# Reshaping a minibinder against a PaaI family thioesterase

The target is a PaaI family thioesterase from an uncultured Veillonella species, possibly just one domain of it: MTLVDQLGIEYLRLTDEGFESAMTLNEFHQQPYGLLNGGAILAYCEAIAGEASNKLGTADYEALKKAAGIDDAAHATDYEELKVVAGTRADKSGQKDFVQMNLMAKGVQDERLAAQLAKGPYVAVGQTVTGQHLNSMKSMGRVIATGTLIKKGNRNHVWQIDIRNEEGLRISQVTVVNALIYPMGAKGK

The starting binder has 67 residues: QEMSRSERRDELRRNFRYYARRYREGGSKEDKAVALEFLVDLLEMNDDDDDDDDDDYLREAARALNA

Predicted starting complex, target first:
């Protein structure tokens, strides 16, 4: 059971431009006096922004595949199979080279393009979470989070998240900066 | 240093768009291949740590080069 599992997160809308989410509150989220813990709000925002950035990484990778002429139906499974096989190799350089060579064998003839595809999708790692806690509330009911992508950079994403209670009162405003990494080269033997 | 990094990126985008448009209008495989070379140039440039770019050229490329 992870921290995120205990938060009670529901995704209402999750796209590559924004999201809406709810978090159901109980005593797990409270501070010592029964009010919603500001730290729980920050953990919540980091979790949902991380998931949103991961979706962007997948979407960007799919766009690159389409540009390269690799149709989703024809080649999506091939990349996942190659990544699994590459993940059993001992070193990261060899893992990327293996995926690259197999992409070229399957029809990606430009060596530089195949190298870019061999990186796979990026994923997010939380870099900073900064919050303004504007109004208190009891740790009961729900909060509604609305996220907007403020900056889609090559090395990071910046999310602005508006946290309101069910009555529309603004509880917090949170900025999350995610660092983007390419995890290709998963642990070898 | 004759050209700034931002100026170089703008040049690559213009060249990408030029050949992508030629591909869409004429359908030449050569035009697509050249457009892809510029796309890869952009991707390699974006591997640099000090590069930030809000332009969603990957989505543009996906539409233009599969038309």
């Amino acid at each position: 059971m992870t921290l995120v599992d205990q938060l009670g997160i529901e995704y209402l809308r999750l796209t590559d431009e924004g999201f809406e989410s709810a978090m159901t509150l109980n005593e797990f989220h409270q501070q010592p006096y029964g009010l919603l813990n500001g730290g729980a709000i920050l953990a919540y925002c980091e979790a949902i922004a991380g998931e949103a950035s991961n979706k962007l990484g997948t979407a960007d990778y799919e766009a690159l595949k389409k540009a390269a002429g690799i149709d989703d139906a024809a080649h999506a499974t091939d990349y996942e199979e190659l990544k699994v096989v590459a993940g059993t190799r001992a070193d990261k350089s060899g893992q990327k080279d293996f995926v690259q060579m197999n992409l070229m064998a399957k029809g990606v003839q430009d060596e530089r393009l195949a190298a870019q595809l061999a990186k796979g999708p990026y994923v997010a790692v939380g870099q900073t979470v900064t919050g303004q806690h504007l109004n208190s509330m009891k740790s009961m009911g729900r909060v509604i989070a609305t996220g907007t992508l403020i900056k889609k950079g090559n090395r990071n994403h910046v999310w602005q998240i508006d946290i309101r209670n069910e009555e529309g009162l603004r509880i917090s405003q949170v900025t999350v900066v995610n660092a983007l990494i390419y995890p290709m080269g998963a642990k070898g033997k | 240093q004759e050209m700034s990094r931002s100026e170089r990126r703008d040049e690559l985008r213009r060249n990408f768009r030029y050949y992508a448009r030629r591909y869409r209008e004429g359908g030449s495989k050569e035009d697509k291949a050249v457009a892809l070379e510029f796309l890869v140039d952009l991707l390699e440039m974006n591997d640099d740590d000090d590069d930030d770019d809000d332009d969603d050229y990957l989505r543009e490329a996906a539409r233009a080069l599969n038309a």

The binder's second and third helices face two helical stretches of the target, around L64 and R112. Between those binder helices, an aspartate-rich loop runs past target K151 through R155. All structures and outcomes here are computed, not measured. Each mutant is built on and compared with the reference, the best design up to that point.

## The two binder helices

The first replacement is R59F. Binder R59, on helix 3, forms a salt bridge with target D16 but lies near the like-charged target K152. The predicted affinity trails that of the reference. The mutant cannot be placed reliably on the target, and the lost salt bridge may be why.

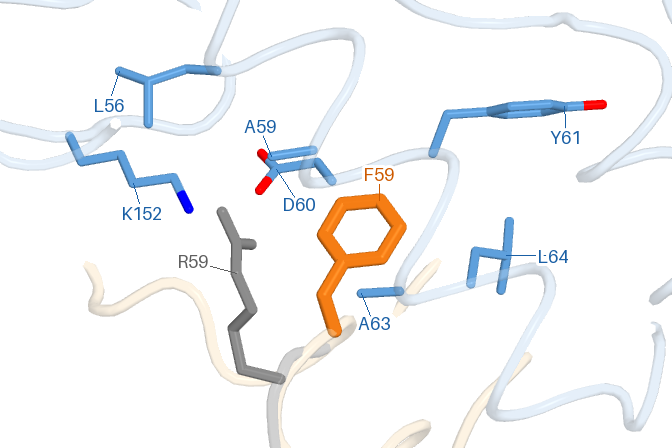
R59F is overlaid on the earlier pose near target D60, L64 and K152, with the old side chain gray, the new one orange and target residues blue. Each close-up shows one of several predicted models, with close polar atoms joined by dashes; the discussion ignores those that don't recur across predictions.

L43V shortens a helix 2 leucine that rests against target L64 and Q116. Binding probably deteriorates sharply. No dependable pose emerges; valine may be too short to fill this space.

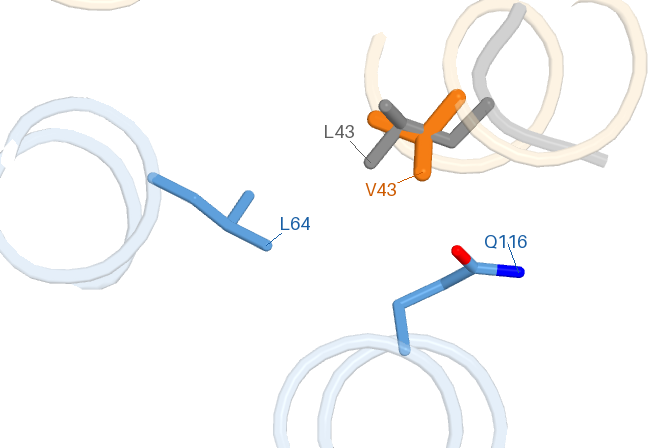
L43V is overlaid on the earlier pose beside target L64 and Q116.

V40W/N66Q enlarges binder V40, which lies against target R112 and L113, and binder N66, which meets target K66. Swapped into the reference, the pair is predicted to impair binding greatly. The pose is uncertain. Tryptophan could crowd the helices, but neither replacement is tested alone.

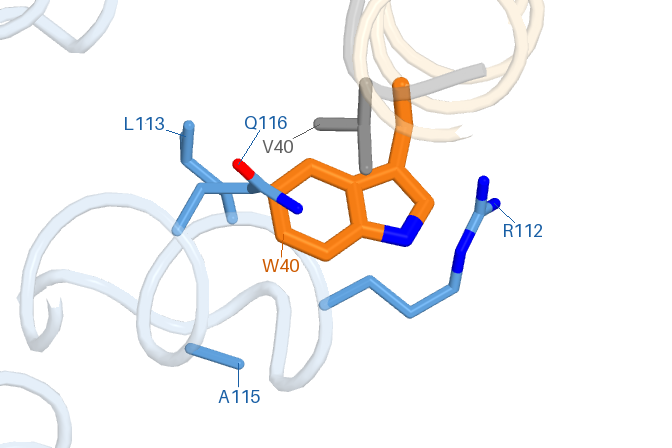
V40W is overlaid on the earlier pose near target R112, L113 and Q116.

R59P returns to the binder arginine that pairs with target D16. The predicted verdict is a weaker binder, with no trustworthy pose. Proline cannot form the salt bridge and, lacking a backbone NH, may also disturb helix 3.

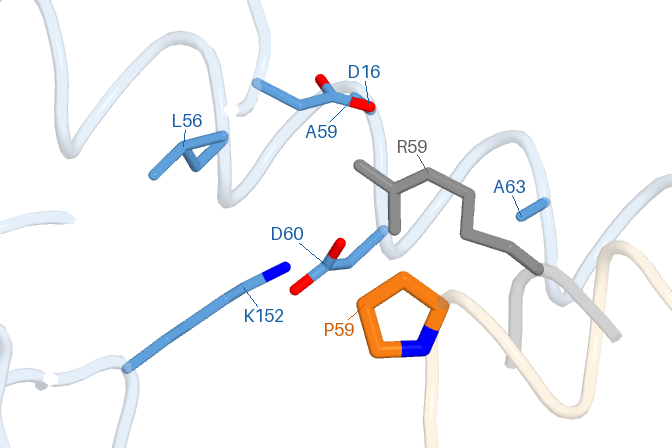
R59P is shown with target D16, D60 and K152.

In N46G/L58S, binder N46 starts out hydrogen-bonded to target N154, while binder L58 leans on target D60 and L64. The expected affinity falls far below the reference's, and the placement is unresolved. Removing either the amide or the nonpolar bulk could be responsible.

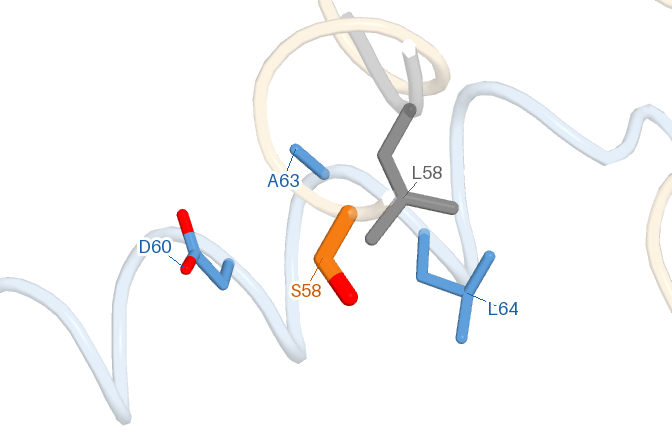
L58S is shown with target D60, A63 and L64.

L39F/V40T/N46Q makes three replacements along helix 2. Binder L39 only grazes target L64, V40 contacts target R112 and L113, and N46 bonds to target N154. Binding probably suffers heavily. With no reliable pose, the effects of a larger ring, a new hydroxyl and a longer amide cannot be separated.

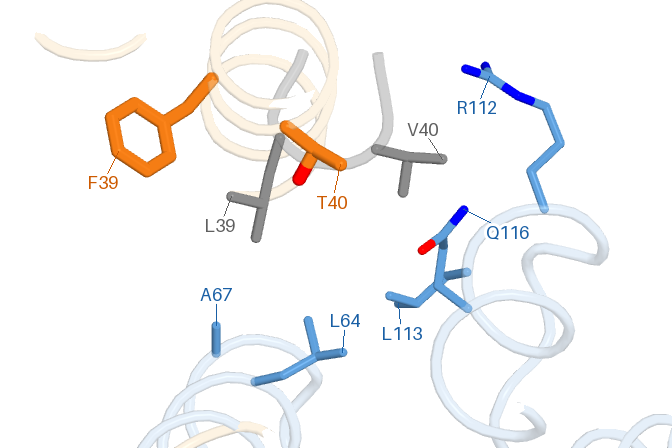
L39F/V40T is overlaid on the earlier pose near target L64, R112 and L113.

R59L/N66K replaces the binder residues that meet target D16 and K66, respectively. Together they are predicted to weaken binding severely. The pose is again doubtful, though a lost salt bridge and a new lysine facing a target lysine are both plausible costs.

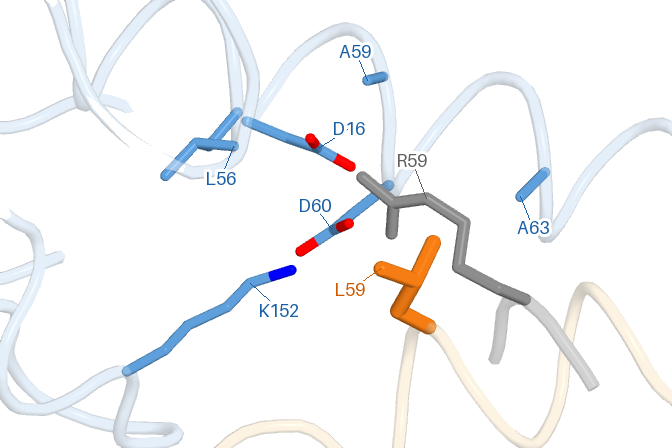
R59L is shown with target D16, D60 and K152.

## Around target L64 and R112

E37S/L39I/R59F combines helix 2 and helix 3 replacements. Binder E37 skims target D110 and R112, L39 skims target L64, and R59 pairs with target D16. The computed verdict is an improved binder, and this mutant becomes the reference.

The pose shifts. Binder F59 settles against target D60, L64 and Y122, while I39 stays peripheral and S37 has no consistent partner. In the binder's loop, D54 gains a backbone hydrogen bond to target N154 and D55 a salt bridge to target K151, although D47 loses its bridge to target K119. Since R59F alone fared worse, the ring probably suits this patch only with help from one or both accompanying replacements.

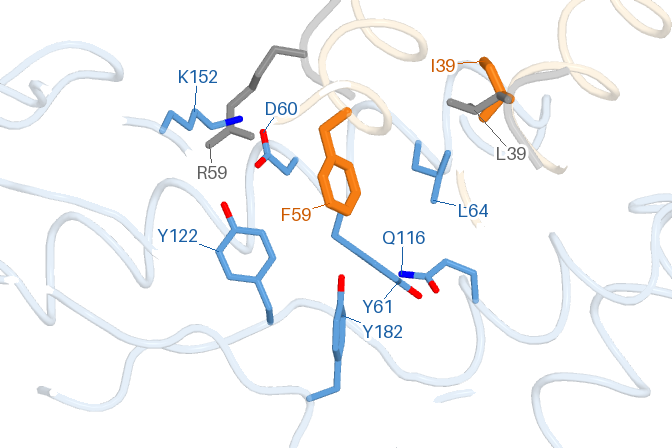
R59F/L39I is shown near target D60, L64 and Y122, with the old binder overlaid on the new pose.

V40K/A62F enlarges binder V40, now against target D110 and R112, and binder A62, against target L64. The predicted affinity lags far behind the reference's. No clear pose results; lysine might repel target R112, or the ring might not fit where a methyl group did.

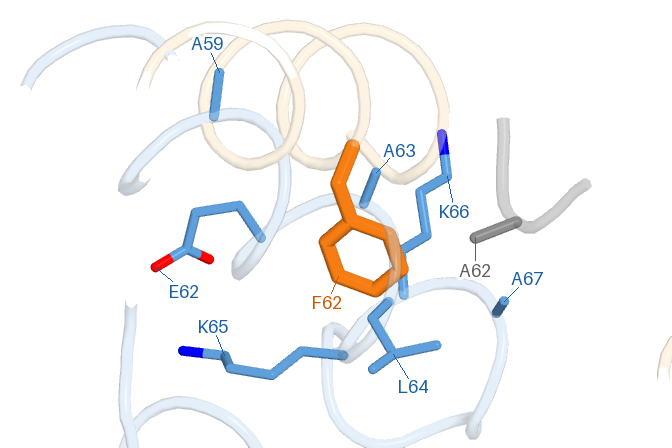
A62F is overlaid on the earlier pose near target A63, L64 and A67.

I39Y/D50N alters two marginal binder residues: I39 brushes target L64, and D50 has no regular partner. Binding probably declines steeply. The pose is unreliable, and the sparse original contacts do not explain the loss.

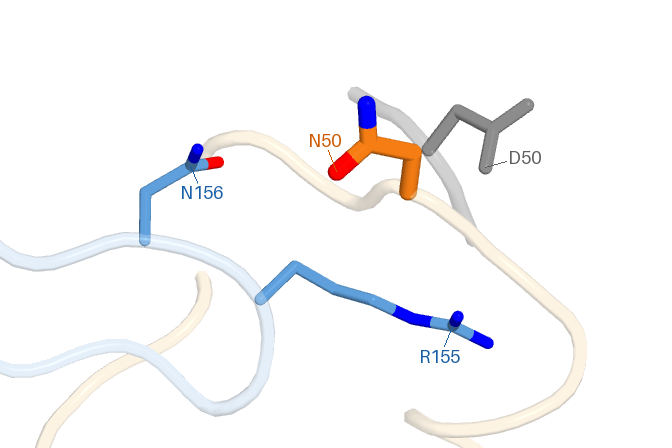
D50N is shown with target R155 and N156.

L43I moves the branch point of a binder side chain that, in this pose, rests on target Q116. The replacement is predicted to boost binding and is carried forward. Binder I43 reaches target L113 as well as Q116. Elsewhere, binder D47 regains its bridge to target K119, and binder R63 meets target A59. Valine also branches at the beta carbon but fared badly in the starting design, so isoleucine's benefit probably depends on its length as well as its shape.

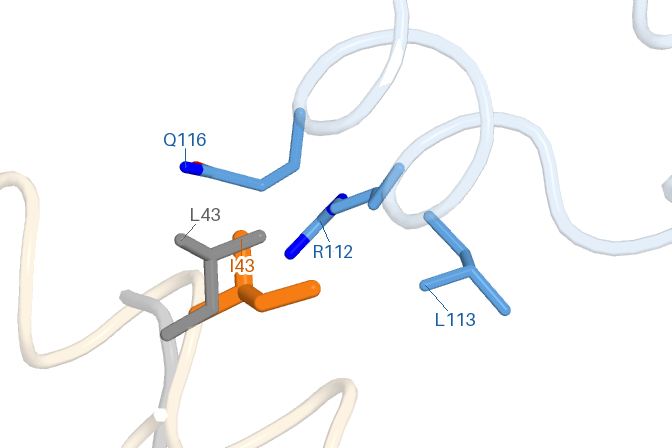
L43I is shown with target R112, L113 and Q116.

## The acidic loop and its flanking helices

N46D puts a charge on the binder asparagine that hydrogen-bonds to target N154 and, through a backbone interaction, to R155. The prediction is a much poorer binder. Binder D46 keeps both bonds, but D47 loses target K119, and D48 and D52 lose target R155. Another negative charge beside so many aspartates may push the loop out of position.

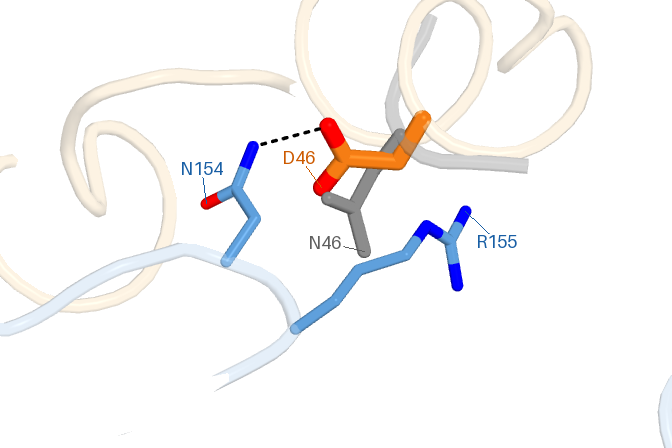
N46D is shown with target N154 and R155.

I39A/D48E trims binder I39, at the edge of target L64, and lengthens binder D48, which has a backbone hydrogen bond with target R155. The modelled affinity is far lower than the reference's. Without a credible pose, the cause remains open, even though the loop's charge is preserved.

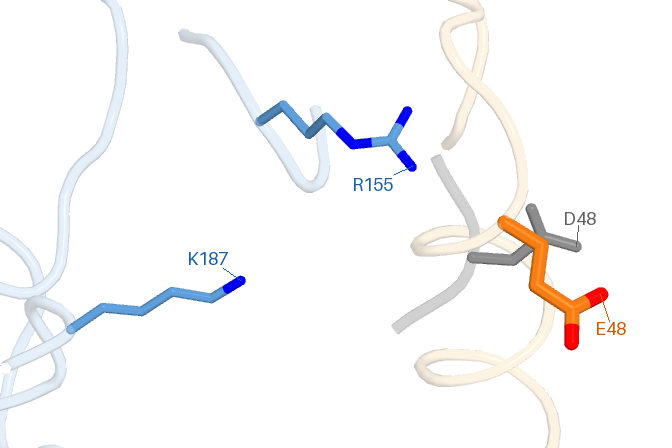
D48E is shown with target R155 and K187.

V40G/D54A shrinks binder V40, against target D110 and R112, and binder D54, bonded backbone to backbone with target N154. Binding probably improves, and both replacements join the reference.

Binder A54 keeps the bond, which needs no carboxylate, while G40 hardly reaches its old neighbors. Binder K32 gains a hydrogen bond to the backbone of target A67, and binder S37 a backbone hydrogen bond with target R112. Salt bridges from binder D47 to target K119 and from binder R63 to target D16 disappear. Less bulk may let helix 2 settle, or less charge may relax the loop; neither replacement can be credited separately.

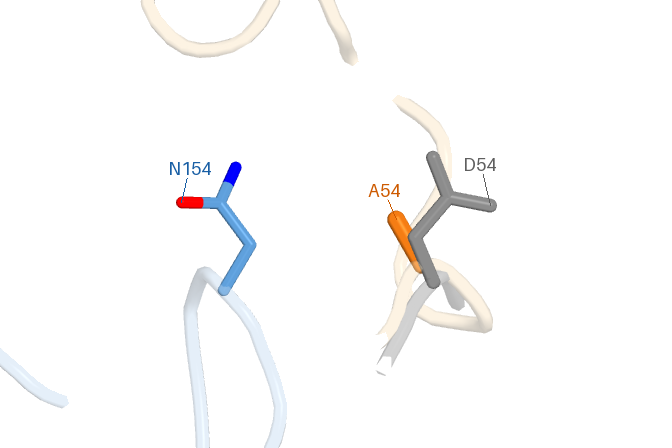
D54A is shown with target N154.

D41S/N66A replaces binder D41, salt-bridged to target R112, and binder N66, which bonds to the backbone of target A63 and A67 and touches K66. In the reference, the pair is predicted to strengthen binding, and it is kept.

Binder S41 holds target R112 by a hydrogen bond, and binder A66 nestles against target A63, K66 and A67. Binder R63 recovers target D16, while D51 and Y57 engage target N154. Alanine's compactness and preference for helices may contribute, though the two effects are not isolated.

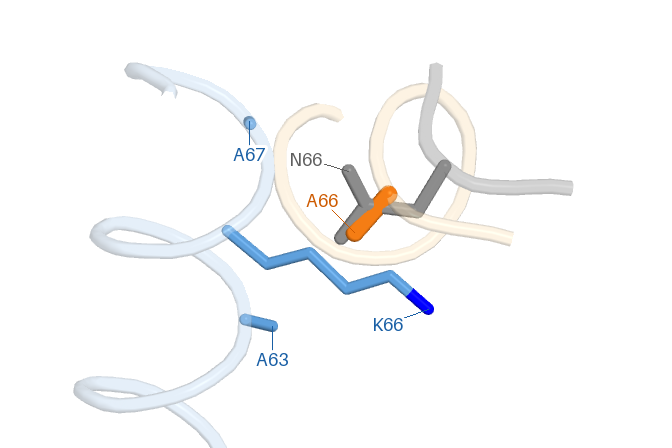
N66A is shown with target A63, K66 and A67.

S37E/S41P/D55Y changes both binder serines that bond with target R112, along with binder D55, which pairs with target K151. The computed verdict is a greatly impaired binder. Binder E37 finds no lasting partner, P41 merely rests on target R112, and Y55 only brushes target N154. Binder K32 also lets go of target A67. The lost polar contacts, or proline's strain on helix 2, could account for the drop.

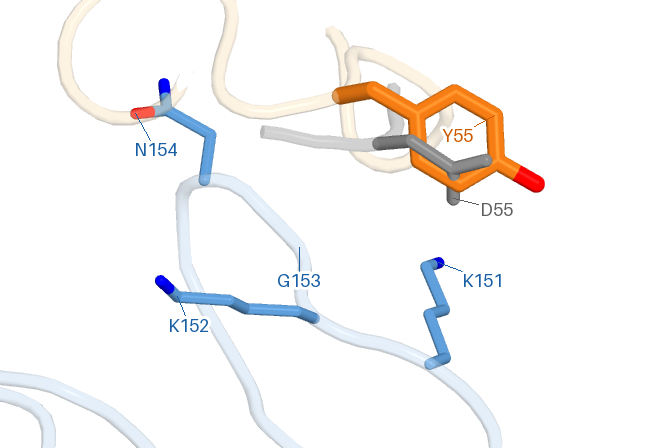
D55Y is shown with target K151, K152 and N154.

In E44S/N46R/D55S, binder E44 and D55 begin salt-bridged to target R112 and K151, respectively, and binder N46 bonds to target N154 and R155. The predicted affinity falls short of the reference's. Both bridges vanish: binder S44 scarcely reaches target R112, and S55 lies against target N154. Binder R46 bonds to target Q116 but approaches the positive K119. Binder D50 gains a bridge to target R155, apparently too little compensation, as D48 and D52 lose that residue.

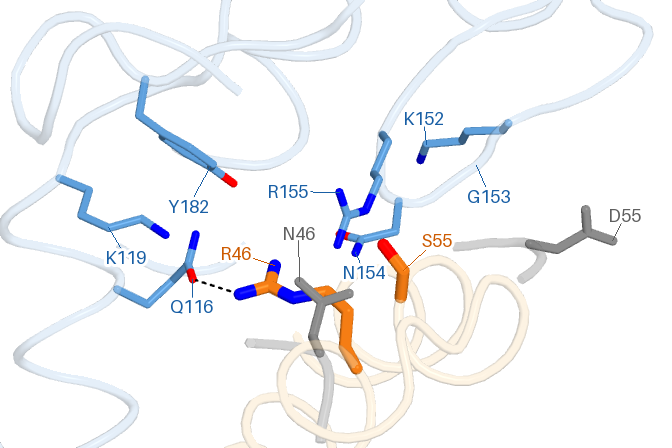
N46R/D55S is shown with target Q116, K119, N154 and R155.

## The whole interface

The best design carries E37S/L39I/V40G/D41S/L43I/D54A/R59F/N66A. It has a confidently modelled interface and is predicted to bind far better than the start.

Its sequence is: QEMSRSERRDELRRNFRYYARRYREGGSKEDKAVALSFIGSLIEMNDDDDDDDADDYLFEAARALAA

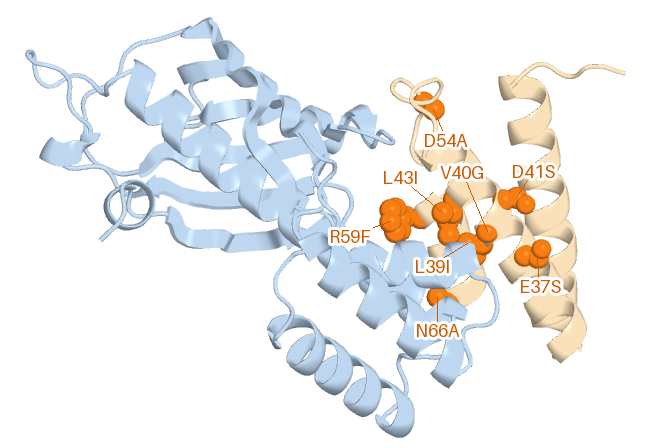
The final complex shows the target in pale blue, the binder in pale orange and side chains that differ from the start as orange spheres.

Against the target's helices, the predictions favor well-fitted nonpolar side chains: isoleucine at binder position 43 for target L113 and Q116, and phenylalanine at 59 for target D60, L64 and Y122, provided it comes with E37S/L39I. Small residues at binder positions 37, 40, 41, 62 and 66 appear to suit the close approach, although that evidence comes from combined replacements.

Around the target's basic residues, the predictions favor well-placed acids. Binder E44 pairs with target R112, and binder D52, D55 and D56 with target R155, K151 and K152, respectively. Binder R63 supplies the opposite charge for target D16 and D60. Backbone bonds also secure the loop, so binder position 54 can do without an acid, while position 46 seems best left as neutral asparagine.

The predictions argue against valine at binder position 43, aspartate at 46 and proline at 59. More tentatively, they discourage bulky replacements at 39, 40 and 62, and giving up the salt bridges at 44 and 55.